The starting design, a 118-residue nanobody, sat against a helical stretch of NrdI, the class Ib ribonucleoside-diphosphate reductase assembly flavoprotein of an unclassified Corynebacterium. Nothing here was measured: structures and binding effects alike are computational predictions.

Target sequence: MRPRIHYWSSNSRNTAALAGKLTTPTIRLGDDTIDDYTVLMTPTYEMPRQGDFIPRAVRSWLGRNGQWVIGVIGTGNRSFGCTFCQAAHDIADALHVPVLYRCELMGAPADIAAIDTGLRQHWKYLQHLRHPSPTT

Starting nanobody: QVQLQESGGGLVQAGGSLRLSCAASGTLSSIYDMGWYRQAPGKERELVAGITRSGRTFYADSVKSRFTISRDNAKNTVYLQMNSLKPEDTAVYYCAAIWFSGRGTSYWGQGTQVTVSS

Predicted starting complex, target first:
Amino acid sequence: MRPRIHYWSSNSRNTAALAGKLTTPTIRLGDDTIDDYTVLMTPTYEMPRQGDFIPRAVRSWLGRNGQWVIGVIGTGNRSFGCTFCQAAHDIADALHVPVLYRCELMGAPADIAAIDTGLRQHWKYLQHLRHPSPTT
Amino acid sequence: QVQLQESGGGLVQAGGSLRLSCAASGTLSSIYDMGWYRQAPGKERELVAGITRSGRTFYADSVKSRFTISRDNAKNTVYLQMNSLKPEDTAVYYCAAIWFSGRGTSYWGQGTQVTVSS
């Protein structure tokens, strides 16, 4: 029930650096299978050849854990223009979950505050969006 | 930038009703989901009711059947009708524009006090 983030980070390590600044618990994703809600934070694959912006490790992890993802945070470089944070958008569209934030590189203090505060304040709202409670 | 202003709070006897309004500046209705949150002294701020851009509503269990959220996009206003009020509904009520779709910050009103006397 508490806010948490699963992340992947490329060789540039910008997403790992951002994760390290957050007060929200962050977990580097890997081969794990999870059993409770999380937010996914991912960079965009920088040079896709076939329009696939999602890092392979993230795609594999989503195959096991996608039902638990309630929102996506994108990291990226605005120099990519229209593909800035494209992986987050593609994942959010596929899972029918919101893109919560798009953060440039490793984030400024305002980005840290927005992510931490927003997740703390709206965590239950995000759960309702993903799995609405049935009504009688 | 979006600014939110709540109104309609006050003192009411148990069993009574209040209608809270949240007037928004800007283009609120096409961009954000909206919610009402409340915070009682010594407690964490909690979700009371939400309404999506498409009009889907949901409620905390403690207020279900008694409270109704609605929005009027033409007036850029969100409402919370509160019926059958109880002393435990006493709190500061906040309107929120919720920050997803990648645009960054959530927006909050300054809050309006609701006090339910027994």

Numbering runs sequentially along each chain and follows no antibody scheme. The interface centred on target H122 and Y125. Binder Y37 and S106 hydrogen-bonded to the histidine and D33 to the tyrosine, while binder L47 and F58 leaned on the tyrosine and I98 spanned both. In CDR3, W99 covered target L100, G118, L119 and H122, and binder F100 lay against target P98, L100 and Y125. Each design was made from the best one so far, called the template.

The first design carried I98→A/G104→D. Binder I98 had rested on target H122 and Y125, while G104 only grazed target L100 and Y101. Owing to these mutations, the complex was predicted to weaken greatly. No reliable pose emerged. Alanine may have left a gap beside the two rings, although the new charge could also have been responsible.

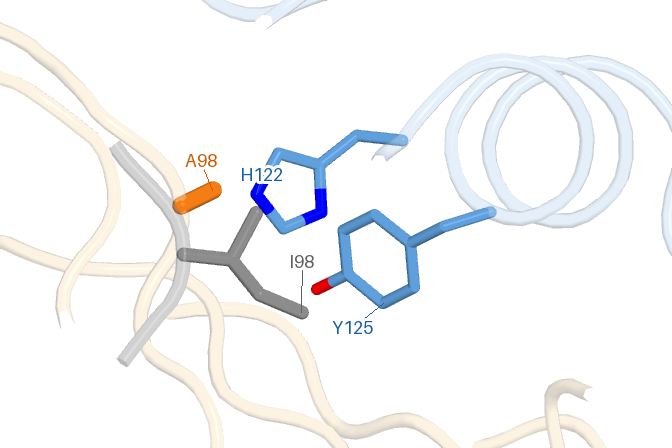
Binder I98→A beside target H122 and Y125, with the old side chain gray, the new one orange and the target's residues blue. Dashes in these pictures mark polar contacts in a single prediction; the description keeps to bonds found in a majority of the models.

The next design combined M34→V/W99→R/S101→F. Binder M34 had made no steady contact, W99 had covered the patch around target L119, and S101 had brushed target V99. Predicted affinity after these mutations stood above that of the starting design, and this design became the template. V34 skimmed target Y125 and R99 held no lasting contact, but F101 lay against target V99 and formed a backbone-to-backbone hydrogen bond with target L100. Packing against target H122 passed from binder Y37 to S106. The phenylalanine plausibly made up for the lost tryptophan, though its effect was not isolated.

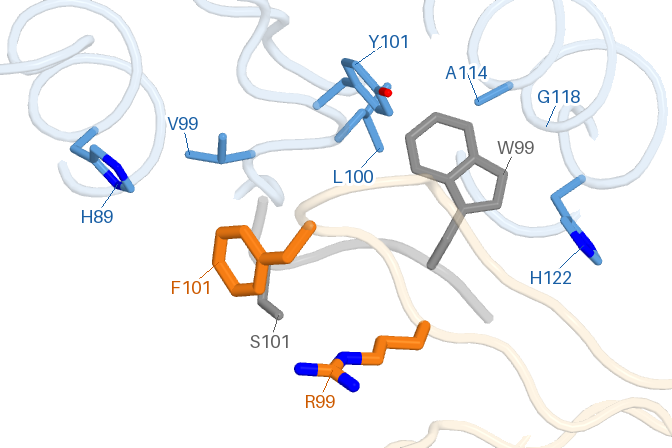
Binder W99→R/S101→F with target V99, L100, G118 and H122.

In R103→G/S106→Y, the arginine had lightly touched target Y101 and A110, and the serine had hydrogen-bonded to target Q121 and H122. The change was predicted to hurt binding severely. The nanobody could not be placed with confidence. Tyrosine may have been unable to reproduce the serine's short-range bonds, or glycine may have loosened CDR3.

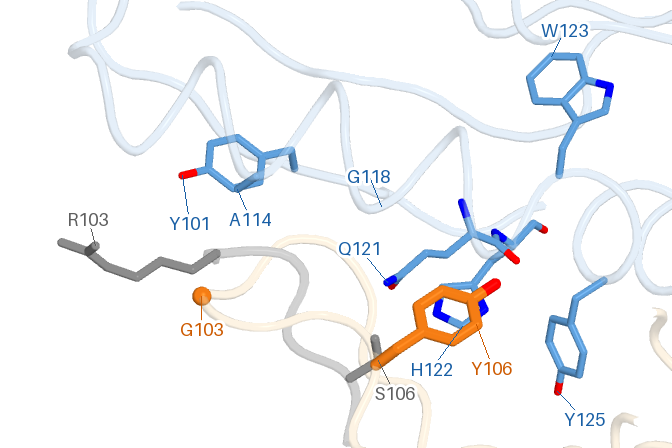
Binder R103→G/S106→Y, laid onto the template's pose, with target Y101, Q121 and H122.

G50→L/T52→I/R56→Y altered CDR2. Binder G50 and T52 had just reached target Y125, T52 also grazed target L129, and R56 hydrogen-bonded to the backbone of that leucine. Modelled binding after these mutations was much weaker. No dependable contacts could be read. Loss of the arginine's bond is one possible cause, and crowding among the new side chains another.

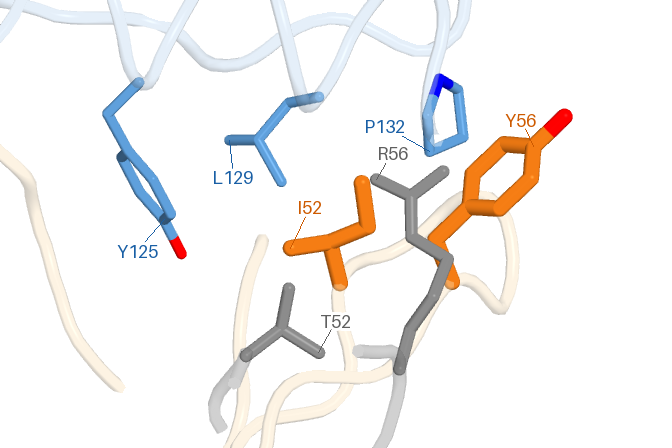
Binder T52→I/R56→Y near target Y125, L129 and P132.

R56→S/I98→V shortened both the arginine that reached target L129 and the isoleucine that lay on target H122 and Y125. Owing to this pair, the complex was expected to weaken sharply. Its geometry was left uncertain, but both new side chains may have fallen short of their former partners.

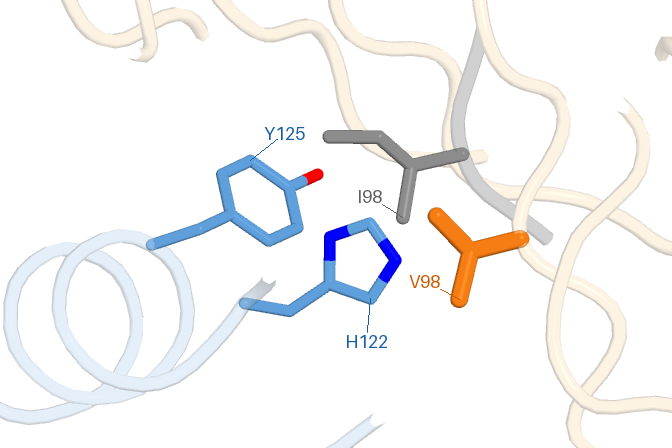
Binder I98→V beside target H122 and Y125.

F58→T/F101→I/S106→Q replaced the ring lying on target Y125 and H128, the ring on target V99, and the serine bonded to target Q121 and H122. Computed affinity stood far below that of the template, and no convincing arrangement was found. Small branched side chains offer less flat surface than phenylalanine, which may have mattered at either site.

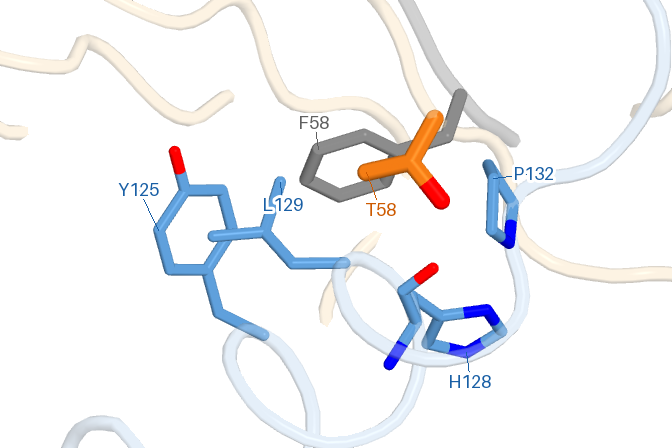
Binder F58→T with target Y125, H128, L129 and P132.

In R56→P/I98→L/G104→P, the old residues had respectively bonded to target L129, rested on target H122 and Y125, and brushed target Y101. The change was predicted to hurt binding badly, leaving no trustworthy pose. Proline restricts the backbone and lacks an amide hydrogen, so either loop may have been distorted, whatever the leucine contributed.

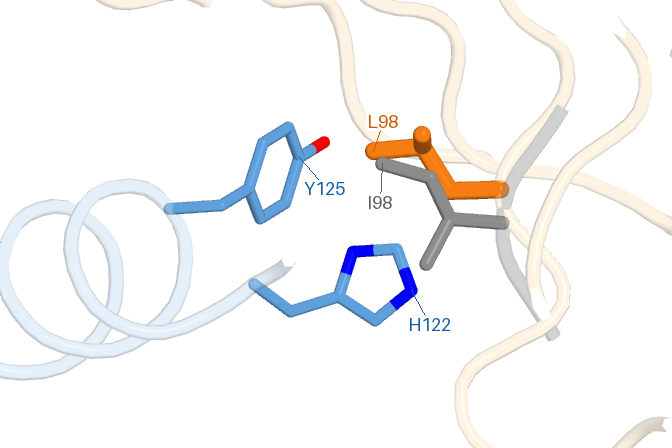
Binder I98→L beside target H122 and Y125.

Y59→R/I98→V exchanged a tyrosine in marginal contact with target H128 and again trimmed the isoleucine over target H122 and Y125. Predicted binding afterwards was far weaker, and the new contacts could not be assigned. The recurrence of position 98 in weakened designs suggested that this template depended on isoleucine's shape, although that residue was never mutated alone.

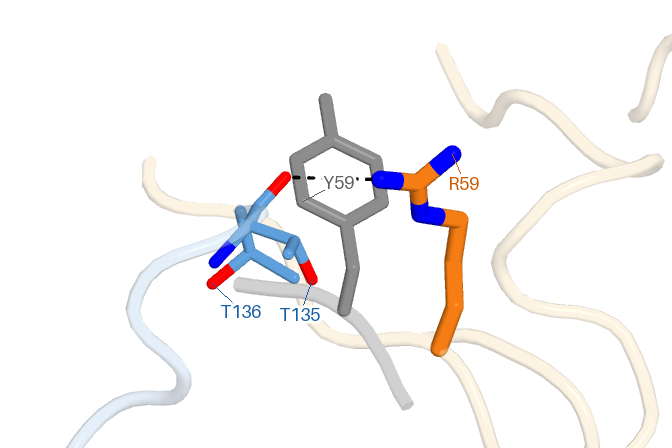
Binder Y59→R with target T135 and T136.

Y59→P/I98→V/F101→Y revisited those residues, near target H128 and on target H122 and Y125, and added a hydroxyl to the ring against target V99. Owing to these mutations, the modelled complex weakened greatly and had no well-defined pose. Valine was again a suspect, but proline could also have disturbed the strand leaving CDR2.

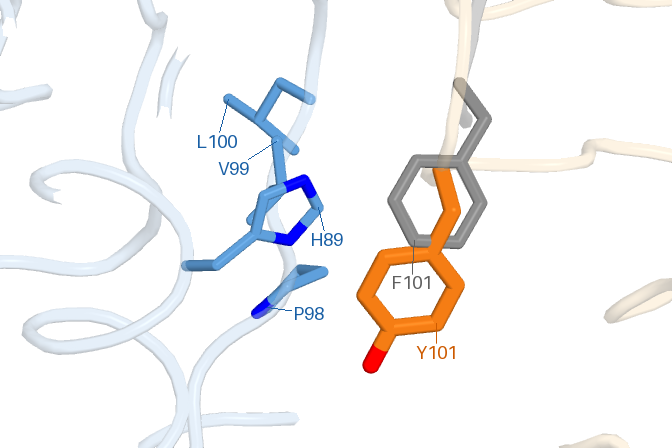
Binder F101→Y with target H89, P98, V99 and L100.

D33→F/S106→H put rings in place of small polar groups. The aspartate had hydrogen-bonded to target Y125 and lain against it, and the serine had bonded to target Q121 and H122. Expected affinity fell far below the template's. No placement was credible, perhaps because polar contacts with both central target rings had been disturbed at once.

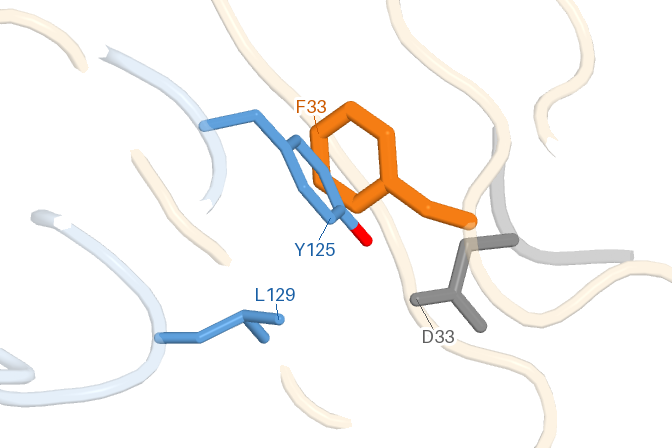
Binder D33→F, superimposed on the template's pose, with target Y125 and L129.

In R56→F/F100→Y, the arginine had bonded to the backbone of target L129, and the template's F100 had nestled against target L100, H122 and L126. The change was computed to hurt binding heavily, and the binding mode was unresolved. A phenylalanine side chain cannot donate the arginine's hydrogen bond, and a hydroxyl among leucines may have been costly to bury.

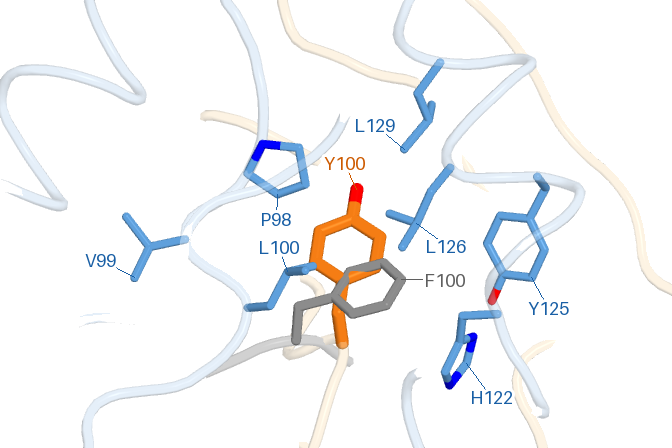
Binder F100→Y among target L100, H122, Y125 and L126.

I51→P/R103→K involved peripheral residues, the isoleucine scarcely meeting target Y125 and the arginine skimming target Y101 and A110. Binding after these mutations was predicted to be much weaker, with no reliable pose. Such faint contacts did not explain the loss. Proline may instead have disrupted the strand supporting CDR2.

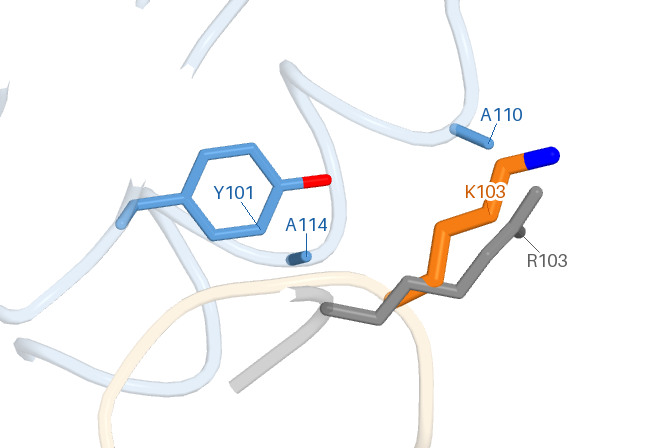
Binder R103→K, laid onto the template's pose, with target Y101, A110 and A114.

F58→I/F100→Y/G102→L changed the ring on target Y125 and H128, the ring on target L100, H122 and L126, and a glycine that grazed target Y101 and R102. Owing to these mutations, the complex was predicted to weaken. Its contacts remained uncertain. Lost aromatic surface, a buried hydroxyl or a less flexible CDR3 turn could each have contributed.

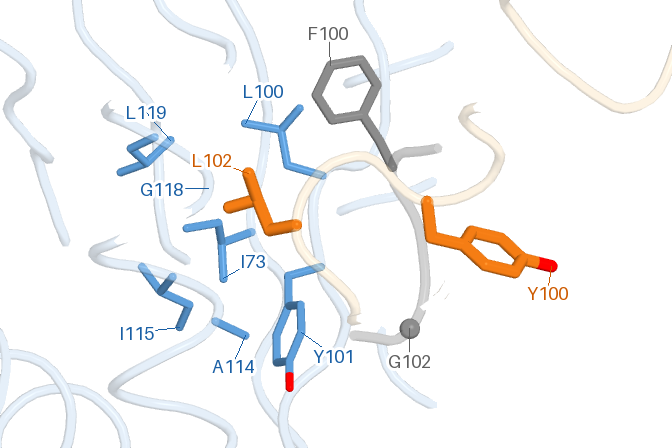
Binder F100→Y/G102→L with target L100, Y101, A114 and L119.

In D33→P/Y59→K/F101→Y, the aspartate had bonded to target Y125, the tyrosine had brushed target H128, and the phenylalanine had engaged target V99 and L100. Predicted affinity stood far below that of the template, and no clear pose was obtained. Proline could not keep the aspartate's hydrogen bond, a plausible cost, though inseparable from the other mutations.

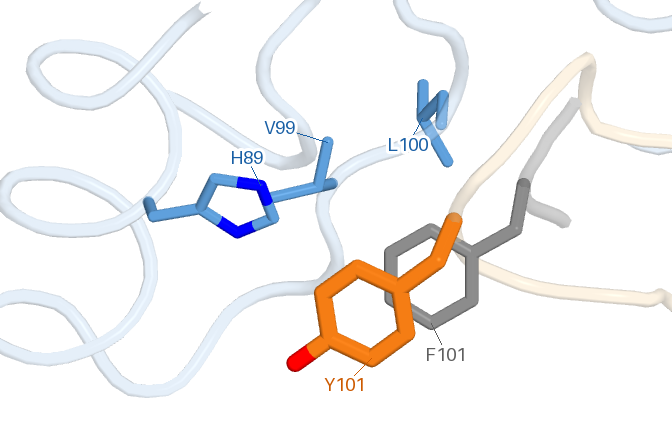
Binder F101→Y beside target H89, V99 and L100.

G50→I/S106→F enlarged a glycine that had hardly reached target Y125 and the serine bonded to target Q121 and H122. The change was predicted to help binding greatly, and this design became the template. I50 now pressed against target Y125 and F106 against target H122, and the pose shifted. Binder Y37 regained its packing on target H122, binder E44 formed a salt bridge with target R120, and binder R45 made a backbone hydrogen bond to target Q121. In exchange, binder D33, L47 and I98 lost their packing against target Y125, K124 and H122, respectively.

Nonpolar cover for both central rings probably favored the new seating, but neither mutation could be credited alone. Leucine at binder position 50, and tyrosine, glutamine or histidine at 106, had appeared in much poorer designs, so bulk alone was evidently insufficient. Exact shape, polarity or the accompanying mutations may have made the difference.

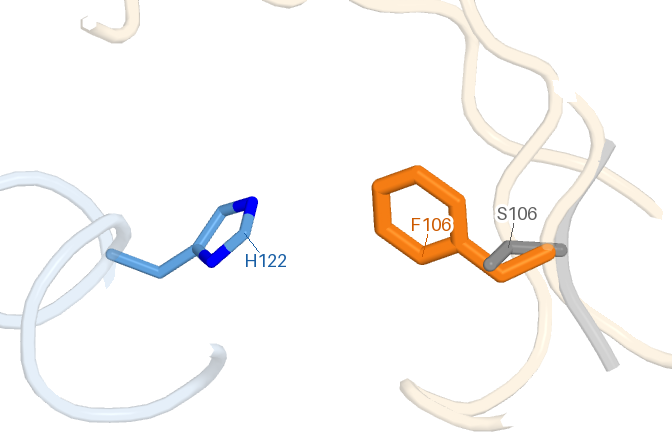
Binder S106→F beside target H122, with the earlier binder laid onto the variant's pose.

That design was the best overall, carrying M34→V/G50→I/W99→R/S101→F/S106→F. Its predicted binding was far better than that of the start, and its interface was modelled with moderate confidence.

Final nanobody: QVQLQESGGGLVQAGGSLRLSCAASGTLSSIYDVGWYRQAPGKERELVAIITRSGRTFYADSVKSRFTISRDNAKNTVYLQMNSLKPEDTAVYYCAAIRFFGRGTFYWGQGTQVTVSS

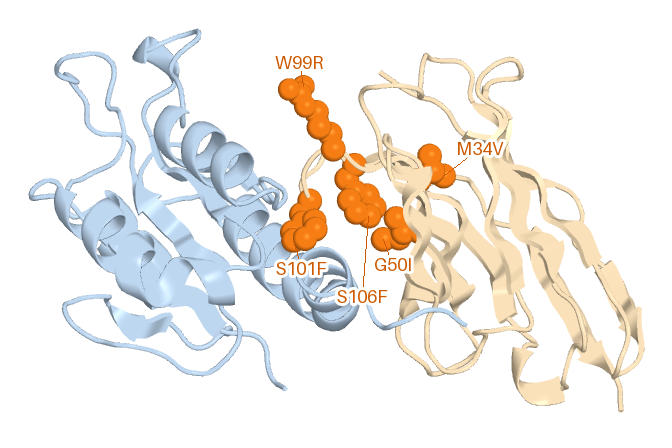
The whole final complex, with the target pale blue, the binder pale orange and side chains that differ from the start as orange spheres.

Against this target, the predictions favored nonpolar and aromatic side chains around the helical residues H122 and Y125. Binder F106 and Y37 met the histidine, with Y37 adding a hydrogen bond, while binder L47, I50, T52 and F58 surrounded the tyrosine. They also favored phenylalanines at binder positions 100 and 101. In the final pose, F100 lay on target V99, L100 and R102, and F101 kept its backbone bond to target L100 while covering target L100, A114, G118, L119 and H122, much the same patch that binder W99 had first occupied. Polar contacts lined the edges, joining binder E44 to target R120, R45 to target Q121, R56 to target L129 and T57 to target H128.

The predictions disfavored designs that put proline in the binding loops, added a hydroxyl to binder F100 or F101, or replaced binder D33, R56, F58 or I98. Those cautions all came from combined mutations made before the pose shifted, so they apply less certainly to any single residue, especially D33 and I98, which were no longer among the main contacts in the final complex.